# Designing an antibody Fv against a DUF1540 protein

The target is a DUF1540 domain-containing protein from Actinomycetes, or possibly one domain of it. The site spans several loops and short stretches of strand.

Target sequence: MQLPVISECAAESCAYNNDHTCHAVAITVGDLSDPVCETFMSADMEGGEPSVTGRVGACKMADCRHNTGLECHAPSITVGYERESVDCLTYAQA

The binder is an antibody Fv, made of the variable domains of a heavy chain (HC) and a light chain (LC).

Starting design: VH: EVQLQQSGAELVKPGASVKLSCTASGFSISNYLFHWVKQRPEQGLEWIGRIDLRFGFIKYDPKFQGKATITADTSSNAAYLQLSSLTSEDTAVYFCARKDRFGEYWGQGTLVTVSS VL: DIVLTQSPASLAVSLGQRATISCRASESVSIGEFSLLHWYQQKPGQPPKLLIYRASNLQSGIPTRFSGSGSRTDFTLTINPVEADDVATYYCQQSYTAVSAFGGGTKLEIK

Co-folded model of the target and the binder:
């Protein structure tokens, strides 16, 4: 099974973001409380691999309907600012 | 119970500075993001900025750059908003808030009155 | 900067009737299928209270008579039926950009 791709990311200030595309090879979603993109890096630099569209490597949001075994099984995810945080917008409580 | 308790009303003179506090109870501030909102009397809401203690990021609305300074102190479990070079335009209620995936937690607001 | 323009600035609605409040963004606030536009209620002397997130999702604990719709630049908050407890000022907020913004507000009164 392929890991979900990050279809779009609105966080233009992220070093891995270029034109709403995430170029981090993989991201981790979730902290102890929120579906935050833990890979987010606010920096004036270009990060990641330009030929790669990022995928979700792990997801700590055990209460998300897309989560099985701390892995995301959604077809893809969208990332953006939610509750003032750079979050997985595809998160949905089971 | 998650609560945000803001400091008491301030009456200050033009040109002075003031530092407002937002003290958390029921959780540690180091795991969360906080934001500040300004509301002038009989006016709408203005977003000032946020501090994300999880990652150390701070963001301001450009119109508050140089006016507002957002800080936090994990030992006192509080976030702070400092306002400098006060003018009558700074007379307002200032709210702090924390959000999570289940809802929002707002402080009660602090009235700052700038009067000569 | 994304400017949010609310209309009307105020409205008076009879109890039991429908209230409709509009919010227009100067630029799209949507990414993928998500619109990062939220609605708040504020009563005098109180902090704002979240009603609707992402244009159309009802916040937990909010009555179903509140609903939201719209995408990209044009958004609507609907209150149906209006009750006495709904006298308040309503604000839209966008979170699409790193610098967030509120609309100018709409005061709702009972006539």
């Amino acid at each position: 099974m392929q890991l979900p791709v990050i279809s779009e990311c609105a966080a233009e200030s992220c070093a891995y973001n270029n034109d709403h595309t995430c170029h981090a090879v993989a991201i981790t979603v979730g902290d102890l409380s929120d579906p935050v993109c833990e890979t987010f890096m606010s920096a004036d630099m270009e990060g990641g691999e330009p030929s790669v569209t990022g995928r979700v490597g792990a997801c700590k949001m055990a209460d998300c309907r897309h989560n099985t075994g701390l892995e995301c099984h959604a077809p893809s995810i969208t990332v953006g600012y939610e509750r003032e945080s750079v979050d997985c917008l595809t998160y949905a409580q089971a | 119970e998650v609560q945000l308790q803001q400091s008491g009303a301030e009456l200050v003179k033009p040109g002075a500075s003031v530092k407002l506090s937002c003290t958390a109870s029921g959780f540690s501030i180091s795991n969360y993001l906080f934001h500040w909102v300004k509301q002038r009397p009989e006016q709408g809401l203005e977003w000032i900025g946020r501090i994300d203690l999880r990652f150390g990021f701070i963001k301001y609305d450009p119109k508050f750059q140089g006016k507002a300074t957002i800080t936090a102190d994990t030992s006192s479990n509080a976030a702070y908003l400092q306002l400098s070079s006060l003018t009558s335009e700074d007379t307002a209620v200032y709210f702090c808030a924390r959000k999570d995936r289940f809802g929002e937690y707002w402080g009660q607001g602090t009235l700052v009155t700038v009067s000569s | 900067d994304i400017v949010l323009t609310q209309s009307p600035a105020s409205l008076a609605v009879s109890l039991g009737q429908r209230a409709t409040i509009s919010c227009r963004a100067s630029e799209s606030v949507s990414i993928g299928e998500f619109s990062l536009l939220h609605w708040y209620q504020q009563k005098p002397g109180q902090p704002p209270k979240l009603l609707i997130y992402r244009a159309s999702n009802l916040q937990s604990g909010i009555p179903t008579r509140f609903s939201g719709s719209g995408s990209r630049t044009d958004f609507t908050l609907t209150i149906n039926p209006v009750e006495a407890d709904d006298v308040a000022t309503y604000y839209c907020q966008q979170s699409y950009t790193a610098v967030s913004a509120f609309g100018g507000g709409t005061k709702l009164e009972i006539k």

Numbering runs sequentially along each chain and follows no antibody scheme. Residues labelled HC or LC belong to the binder, and unlabelled ones to the target. All structures and binding effects here are computed predictions, not measurements.

## Candidate 1: LC F34Y

With LC F34Y in place, predicted binding stays level. In CDR-L1, LC Phe34 rests against Thr78 and Leu89. Tyrosine preserves that packing, and its hydroxyl allows a hydrogen bond to Thr90. The new bond may merely replace one made with water. The starting design stands.

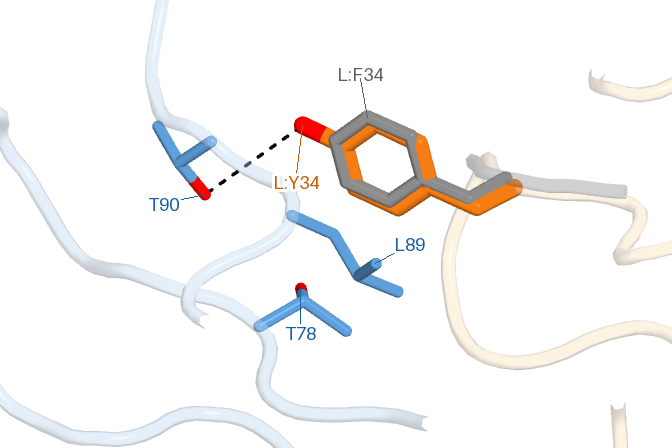
LC F34Y beside Thr78, Leu89 and Thr90, with the old side chain gray, the new one orange and target residues blue. The close-ups each come from a single predicted structure, whose polar contacts are dashed; the discussion ignores those that don't recur across predictions.

## Candidate 2: HC R54H

The HC R54H variant is predicted to engage the target less strongly than the best design so far. HC Arg54, in CDR-H2, lies against Val36 and hydrogen-bonds to Ser85. Histidine instead touches and hydrogen-bonds to Glu38, while bonds from HC Asp100 to Arg83 and from LC Gln93 to Glu84 disappear. Shorter and mostly neutral, histidine probably suits this acidic neighborhood less well. The arginine stays.

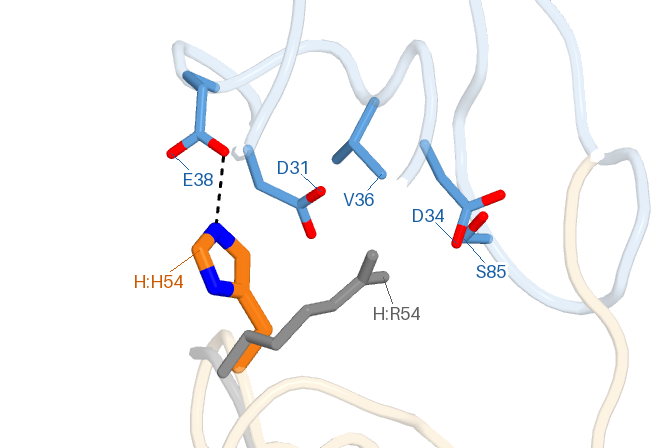
HC R54H with Asp31, Asp34, Val36, Glu38 and Ser85.

## Candidate 3: HC R101L

Once HC R101L is introduced, binding is expected to stay about the same. HC Arg101, in CDR-H3, forms a salt bridge with Asp63, hydrogen-bonds to Ser33, Asp34 and Tyr91, and packs against Pro35, Met61 and Tyr91. Leucine gives up the polar bonds but nestles among Ser33, Asp34, Pro35, Arg83 and Tyr91, which may compensate in this setting. The change is not adopted.

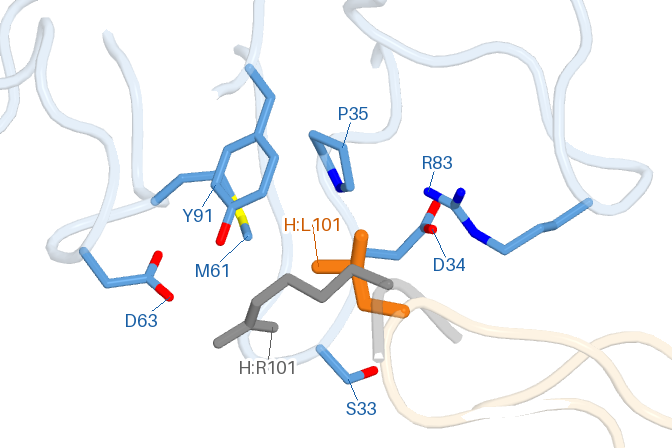
HC R101L with Ser33, Asp34, Pro35, Met61, Asp63, Arg83 and Tyr91.

## Candidate 4: HC F102L

With HC F102L, predicted binding holds steady. HC Phe102 of CDR-H3 only grazes Asp63 and Gln93, and leucine makes similarly faint contact with Ser33. Neither side chain seems to contribute much, and phenylalanine remains.

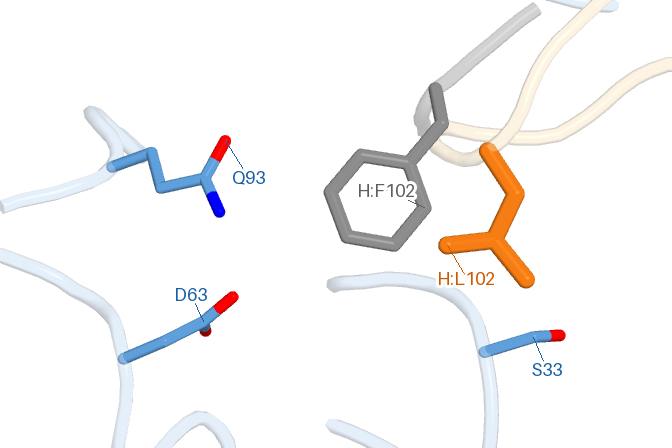
HC F102L with Ser33, Asp63 and Gln93.

## Candidate 5: HC I58L

The HC I58L variant is modelled to bind about as strongly as the best design so far. Neither isomer makes lasting contact with the target from this CDR-H2 position. Neighboring HC Phe57 gains a contact with Met41, to no evident benefit, and the change is set aside.

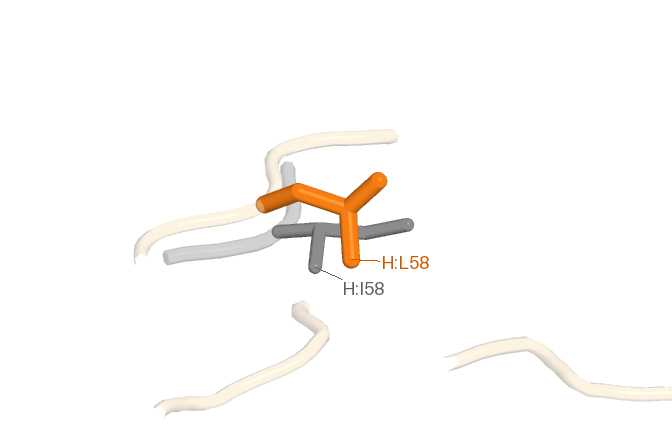
HC I58L, with no target residue close enough to be drawn.

## Candidate 6: LC I31K

Once LC I31K is made, binding is expected to fall sharply. LC Ile31, in CDR-L1, fits against Glu8, Ala10, His20 and Thr78. The lysine variant yields no reliable bound structure, so its contacts cannot be read. A plausible inference is that this patch prefers a compact nonpolar group to a long charged one, despite the nearby glutamate. Isoleucine is kept.

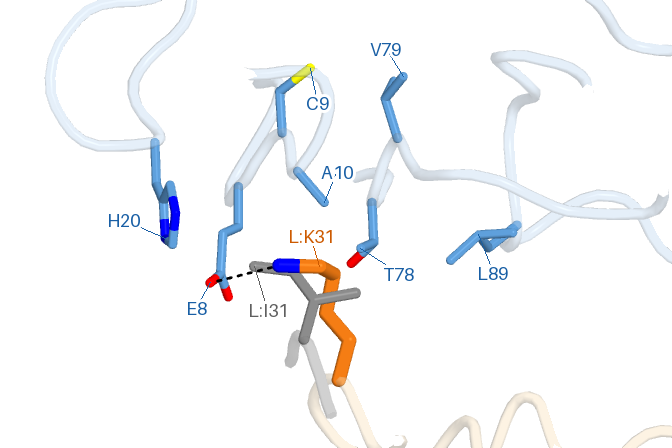
LC I31K with Glu8, Cys9, Ala10, His20, Thr78, Val79 and Leu89.

## Candidate 7: HC R101F

With HC R101F in place, predicted binding falls. The ring packs against Pro35, Glu82, Asp87 and Tyr91, and its backbone hydrogen-bonds to Arg83, but the arginine's polar bonds are gone. HC Tyr32 also leaves Ser33, and LC Arg54 stops packing against Leu89. Since leucine is tolerated in this same design, lost charge alone is an incomplete explanation; the rigid ring may also fit poorly. The starting design still leads.

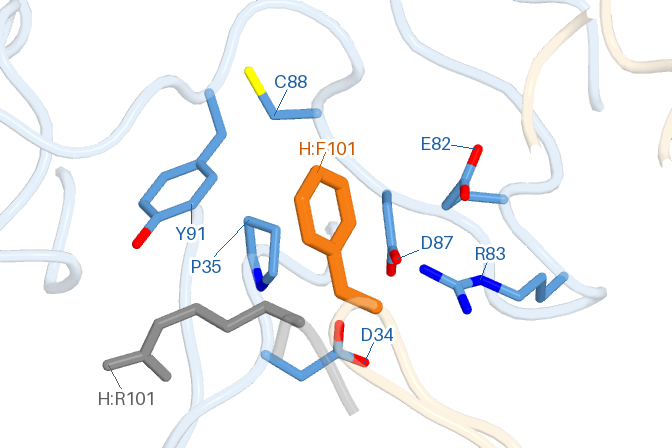
HC R101F with Asp34, Pro35, Glu82, Arg83, Asp87, Cys88 and Tyr91.

## Candidate 8: HC F102A

The HC F102A variant is predicted to hold the target about as well as the best design so far. Alanine removes the ring and its marginal contacts with Asp63 and Gln93. Together with the leucine result, this suggests that the side chain matters little to the interface. The change is not kept.

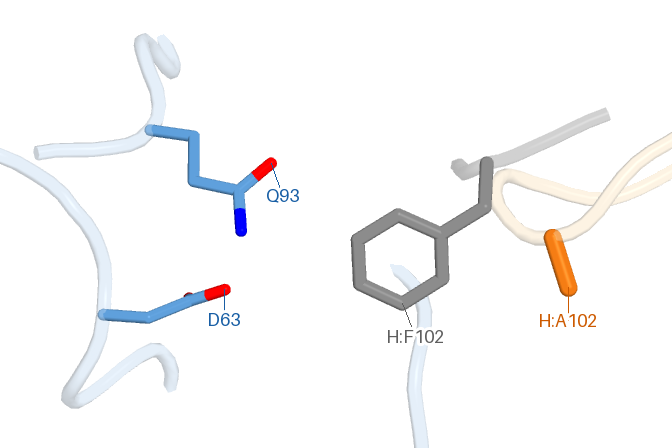
HC F102A with Asp63 and Gln93.

## Candidate 9: HC F57D

Once HC F57D is introduced, binding is expected to increase. HC Phe57, in CDR-H2, leans on Phe40 and Ser42, whereas the small, charged aspartate has no persistent target contact. Elsewhere, LC Ile31 trades His20 for Cys9, and HC Trp47 loses its hydrogen bond to Glu84. These contacts do not explain the gain. The change is carried forward, making this the best design so far.

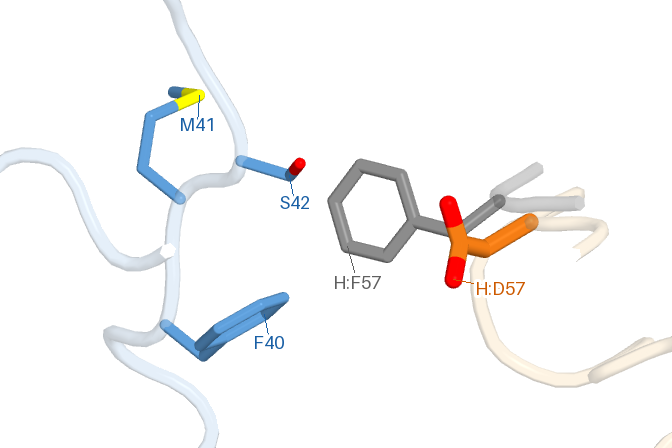
HC F57D with Phe40, Met41 and Ser42.

## Candidate 10: LC F34Y

With LC F34Y added to the HC Asp57 design, predicted binding is essentially unchanged. As before, tyrosine keeps the packing against Thr78 and Leu89 and adds a hydrogen bond to Thr90. Either aromatic ring appears adequate, and phenylalanine stays.

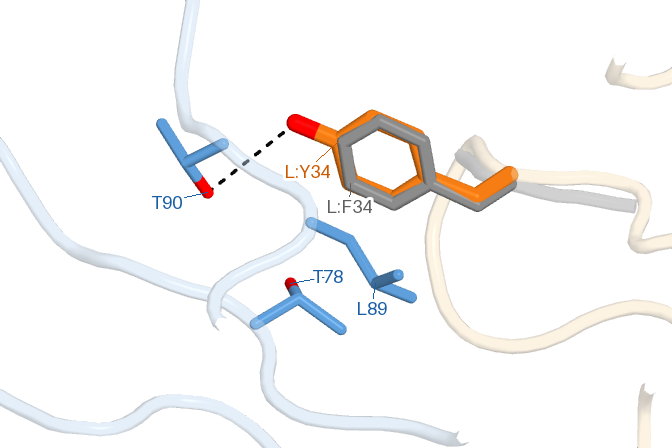
LC F34Y with Thr78, Leu89 and Thr90.

## Candidate 11: HC R101V

The HC R101V variant is predicted to bind more weakly than the best design so far. Valine touches only Ser33 and Pro35, giving up the Asp63 salt bridge, the hydrogen bonds and the packing against Met61 and Tyr91. It is probably too short to replace those interactions with enough nonpolar contact. Arginine is retained.

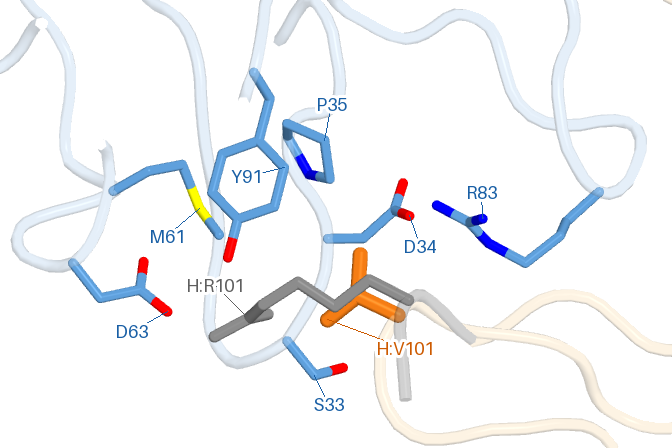
HC R101V with Ser33, Asp34, Pro35, Met61, Asp63, Arg83 and Tyr91.

## Candidate 12: LC S100L

Once LC S100L is made, binding is expected to remain level. LC Ser100, in CDR-L3, touches Glu84 and hydrogen-bonds to it. Leucine keeps only the packing, and LC Ser95 loses its bond to the Tyr81 backbone. Other binder residues surround Glu84, which may cushion the loss. The change is not adopted.

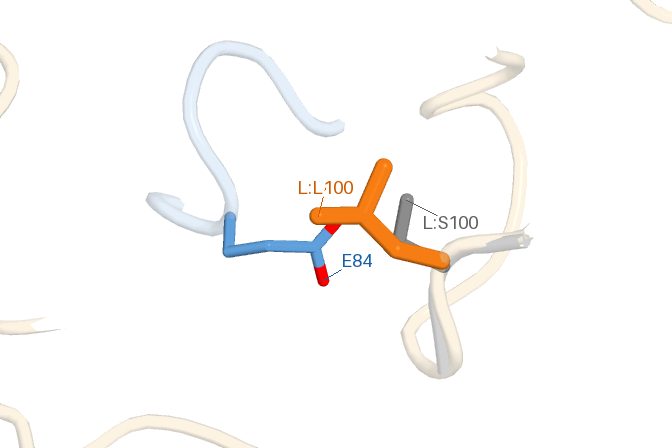
LC S100L beside Glu84.

## Candidate 13: LC S95G

With LC S95G in place, predicted binding barely moves. LC Ser95, also in CDR-L3, hydrogen-bonds to the Tyr81 backbone, while glycine only brushes that residue. As the previous candidate also suggests, this bond seems dispensable. Serine remains.

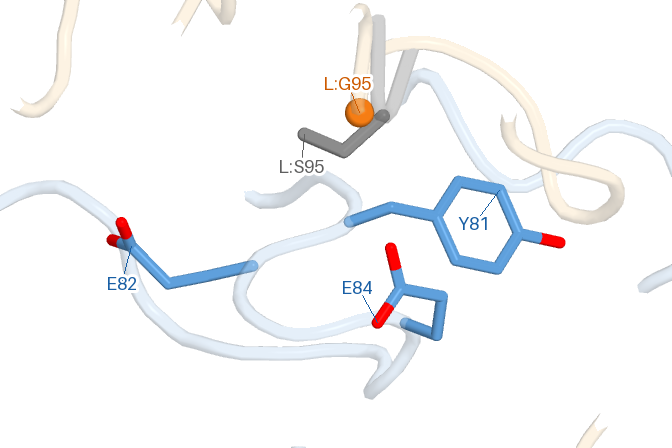
LC S95G with Tyr81, Glu82 and Glu84.

## Candidate 14: HC R54L

The HC R54L variant is predicted to engage the target far less strongly than the best design so far. Leucine preserves the packing against Val36 but loses the hydrogen bond to Ser85, and a new bond from HC Tyr32 to Ser33 does not make up for it. Taken with the histidine result, this suggests a need for a long, positive side chain near Asp31 and Asp34. The arginine stays.

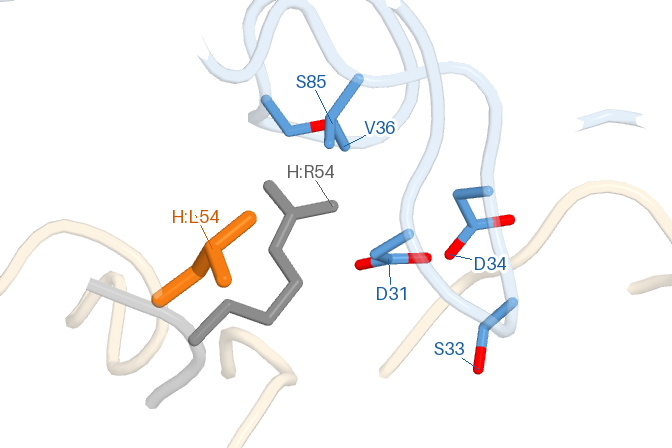
HC R54L with Asp31, Ser33, Asp34, Val36 and Ser85.

## Candidate 15: HC F55L

Once HC F55L is introduced, binding is expected to stay much the same. HC Phe55 of CDR-H2 sits against Val36, and the smaller leucine only skims Val36 and Phe40. Close aromatic packing appears optional here. The change is set aside.

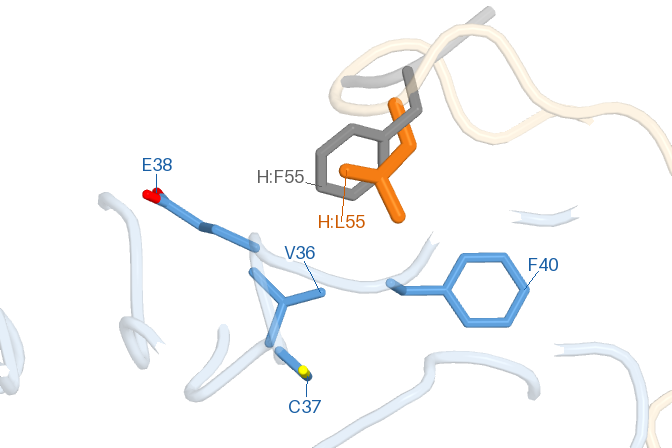
HC F55L with Val36, Cys37, Glu38 and Phe40.

## Candidate 16: HC K99R

With HC K99R in place, predicted binding rises. HC Lys99, in CDR-H3, packs against Arg83 and forms a salt bridge with Glu84. Arginine instead pairs with Asp34 and Asp87, hydrogen-bonds to Ser85 and the Glu82 backbone, and packs against Glu82 and Ser85. Nearby, HC Glu104 gains contact with Arg83, while LC Arg54 loses Leu89.

The broad guanidinium group can serve several partners at once, which probably outweighs the lost Glu84 bridge and the closeness of positively charged Arg83. The change joins HC F57D in the best design so far.

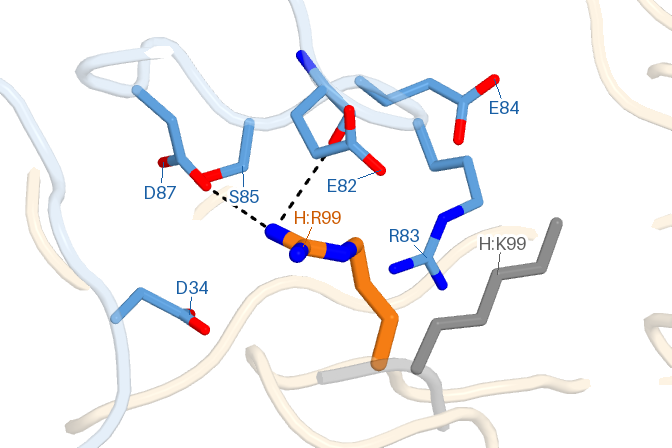
HC K99R with Asp34, Glu82, Arg83, Glu84, Ser85 and Asp87.

## Candidate 17: HC R101L

The HC R101L variant of this updated design is predicted to bind far more weakly than its parent. Leucine retains only the packing against Pro35 and Tyr91. HC Arg99 also shifts, losing its bonds to Asp34 and Ser85 and pairing with Glu84. The same change is neutral in the starting design, so its cost depends on context; HC Arg101 may now help hold HC Arg99 in position. Both arginines stay.

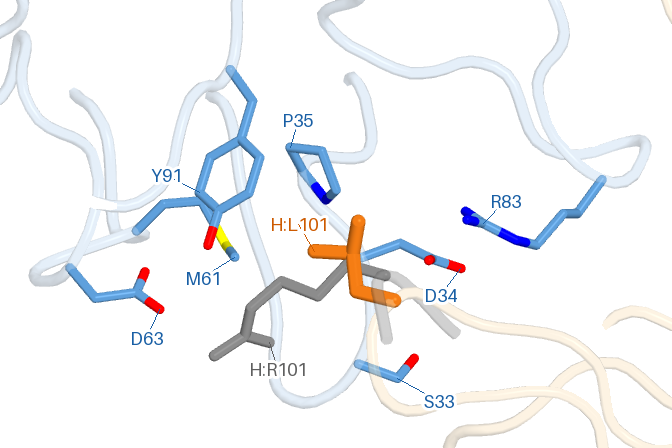
HC R101L with Ser33, Asp34, Pro35, Met61, Asp63, Arg83 and Tyr91.

## Candidate 18: HC Y32W

Once HC Y32W is made, binding is expected to match that of the best design so far. In CDR-H1, tyrosine and tryptophan both rest against Ser33, so the larger ring finds no new partner. HC Asp57 gains contact with Ser42 without evident benefit. Tyrosine is kept.

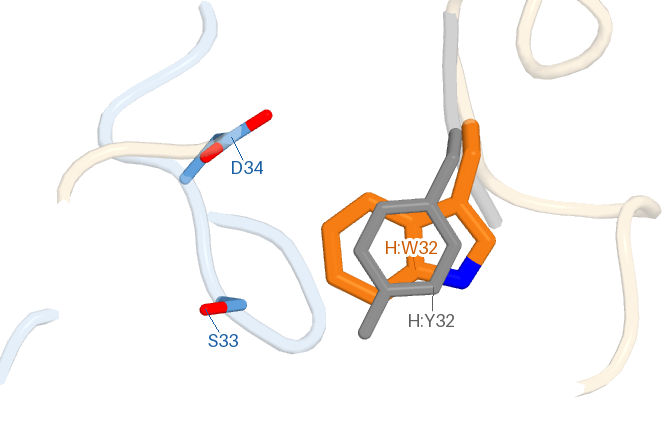
HC Y32W with Ser33 and Asp34.

## The resulting design

The best design overall is candidate 16, carrying HC F57D + K99R. It is predicted to bind far better than the starting design, and its interface is modelled with confidence.

Final design: VH: EVQLQQSGAELVKPGASVKLSCTASGFSISNYLFHWVKQRPEQGLEWIGRIDLRFGDIKYDPKFQGKATITADTSSNAAYLQLSSLTSEDTAVYFCARRDRFGEYWGQGTLVTVSS VL: DIVLTQSPASLAVSLGQRATISCRASESVSIGEFSLLHWYQQKPGQPPKLLIYRASNLQSGIPTRFSGSGSRTDFTLTINPVEADDVATYYCQQSYTAVSAFGGGTKLEIK

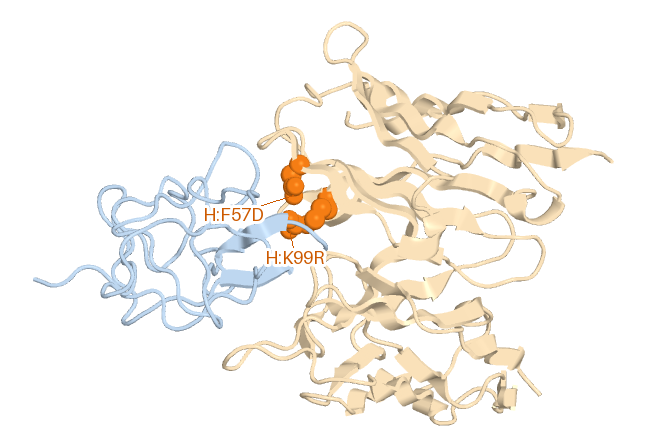
The whole final complex, with the target pale blue, the binder pale orange and side chains that differ from the start as orange spheres.

## What the target wants from a binder

The predictions favor long, positive side chains facing the target's acidic residues. In the final model, HC Arg54 forms salt bridges with Asp31 and Asp34, HC Arg99 with Asp34 and Asp87, and HC Arg101 with Asp63. Arginine is preferred to lysine at HC 99, perhaps because it can donate hydrogen bonds in more directions.

They also favor compact, nonpolar LC Ile31 against Glu8, Ala10, His20 and Thr78. At HC 57, aspartate is preferred to phenylalanine; it hydrogen-bonds to Ser42 in the final model, although the reason for its advantage is uncertain. Either phenylalanine or tyrosine serves at LC 34, while HC 32, 55, 58 and 102 and LC 95 and 100 tolerate the changes tried without gaining from them.

The changes to avoid, on these predictions, are lysine at LC 31, histidine or leucine at HC 54, and nonpolar residues at HC 101, including leucine once HC Asp57 and HC Arg99 are present.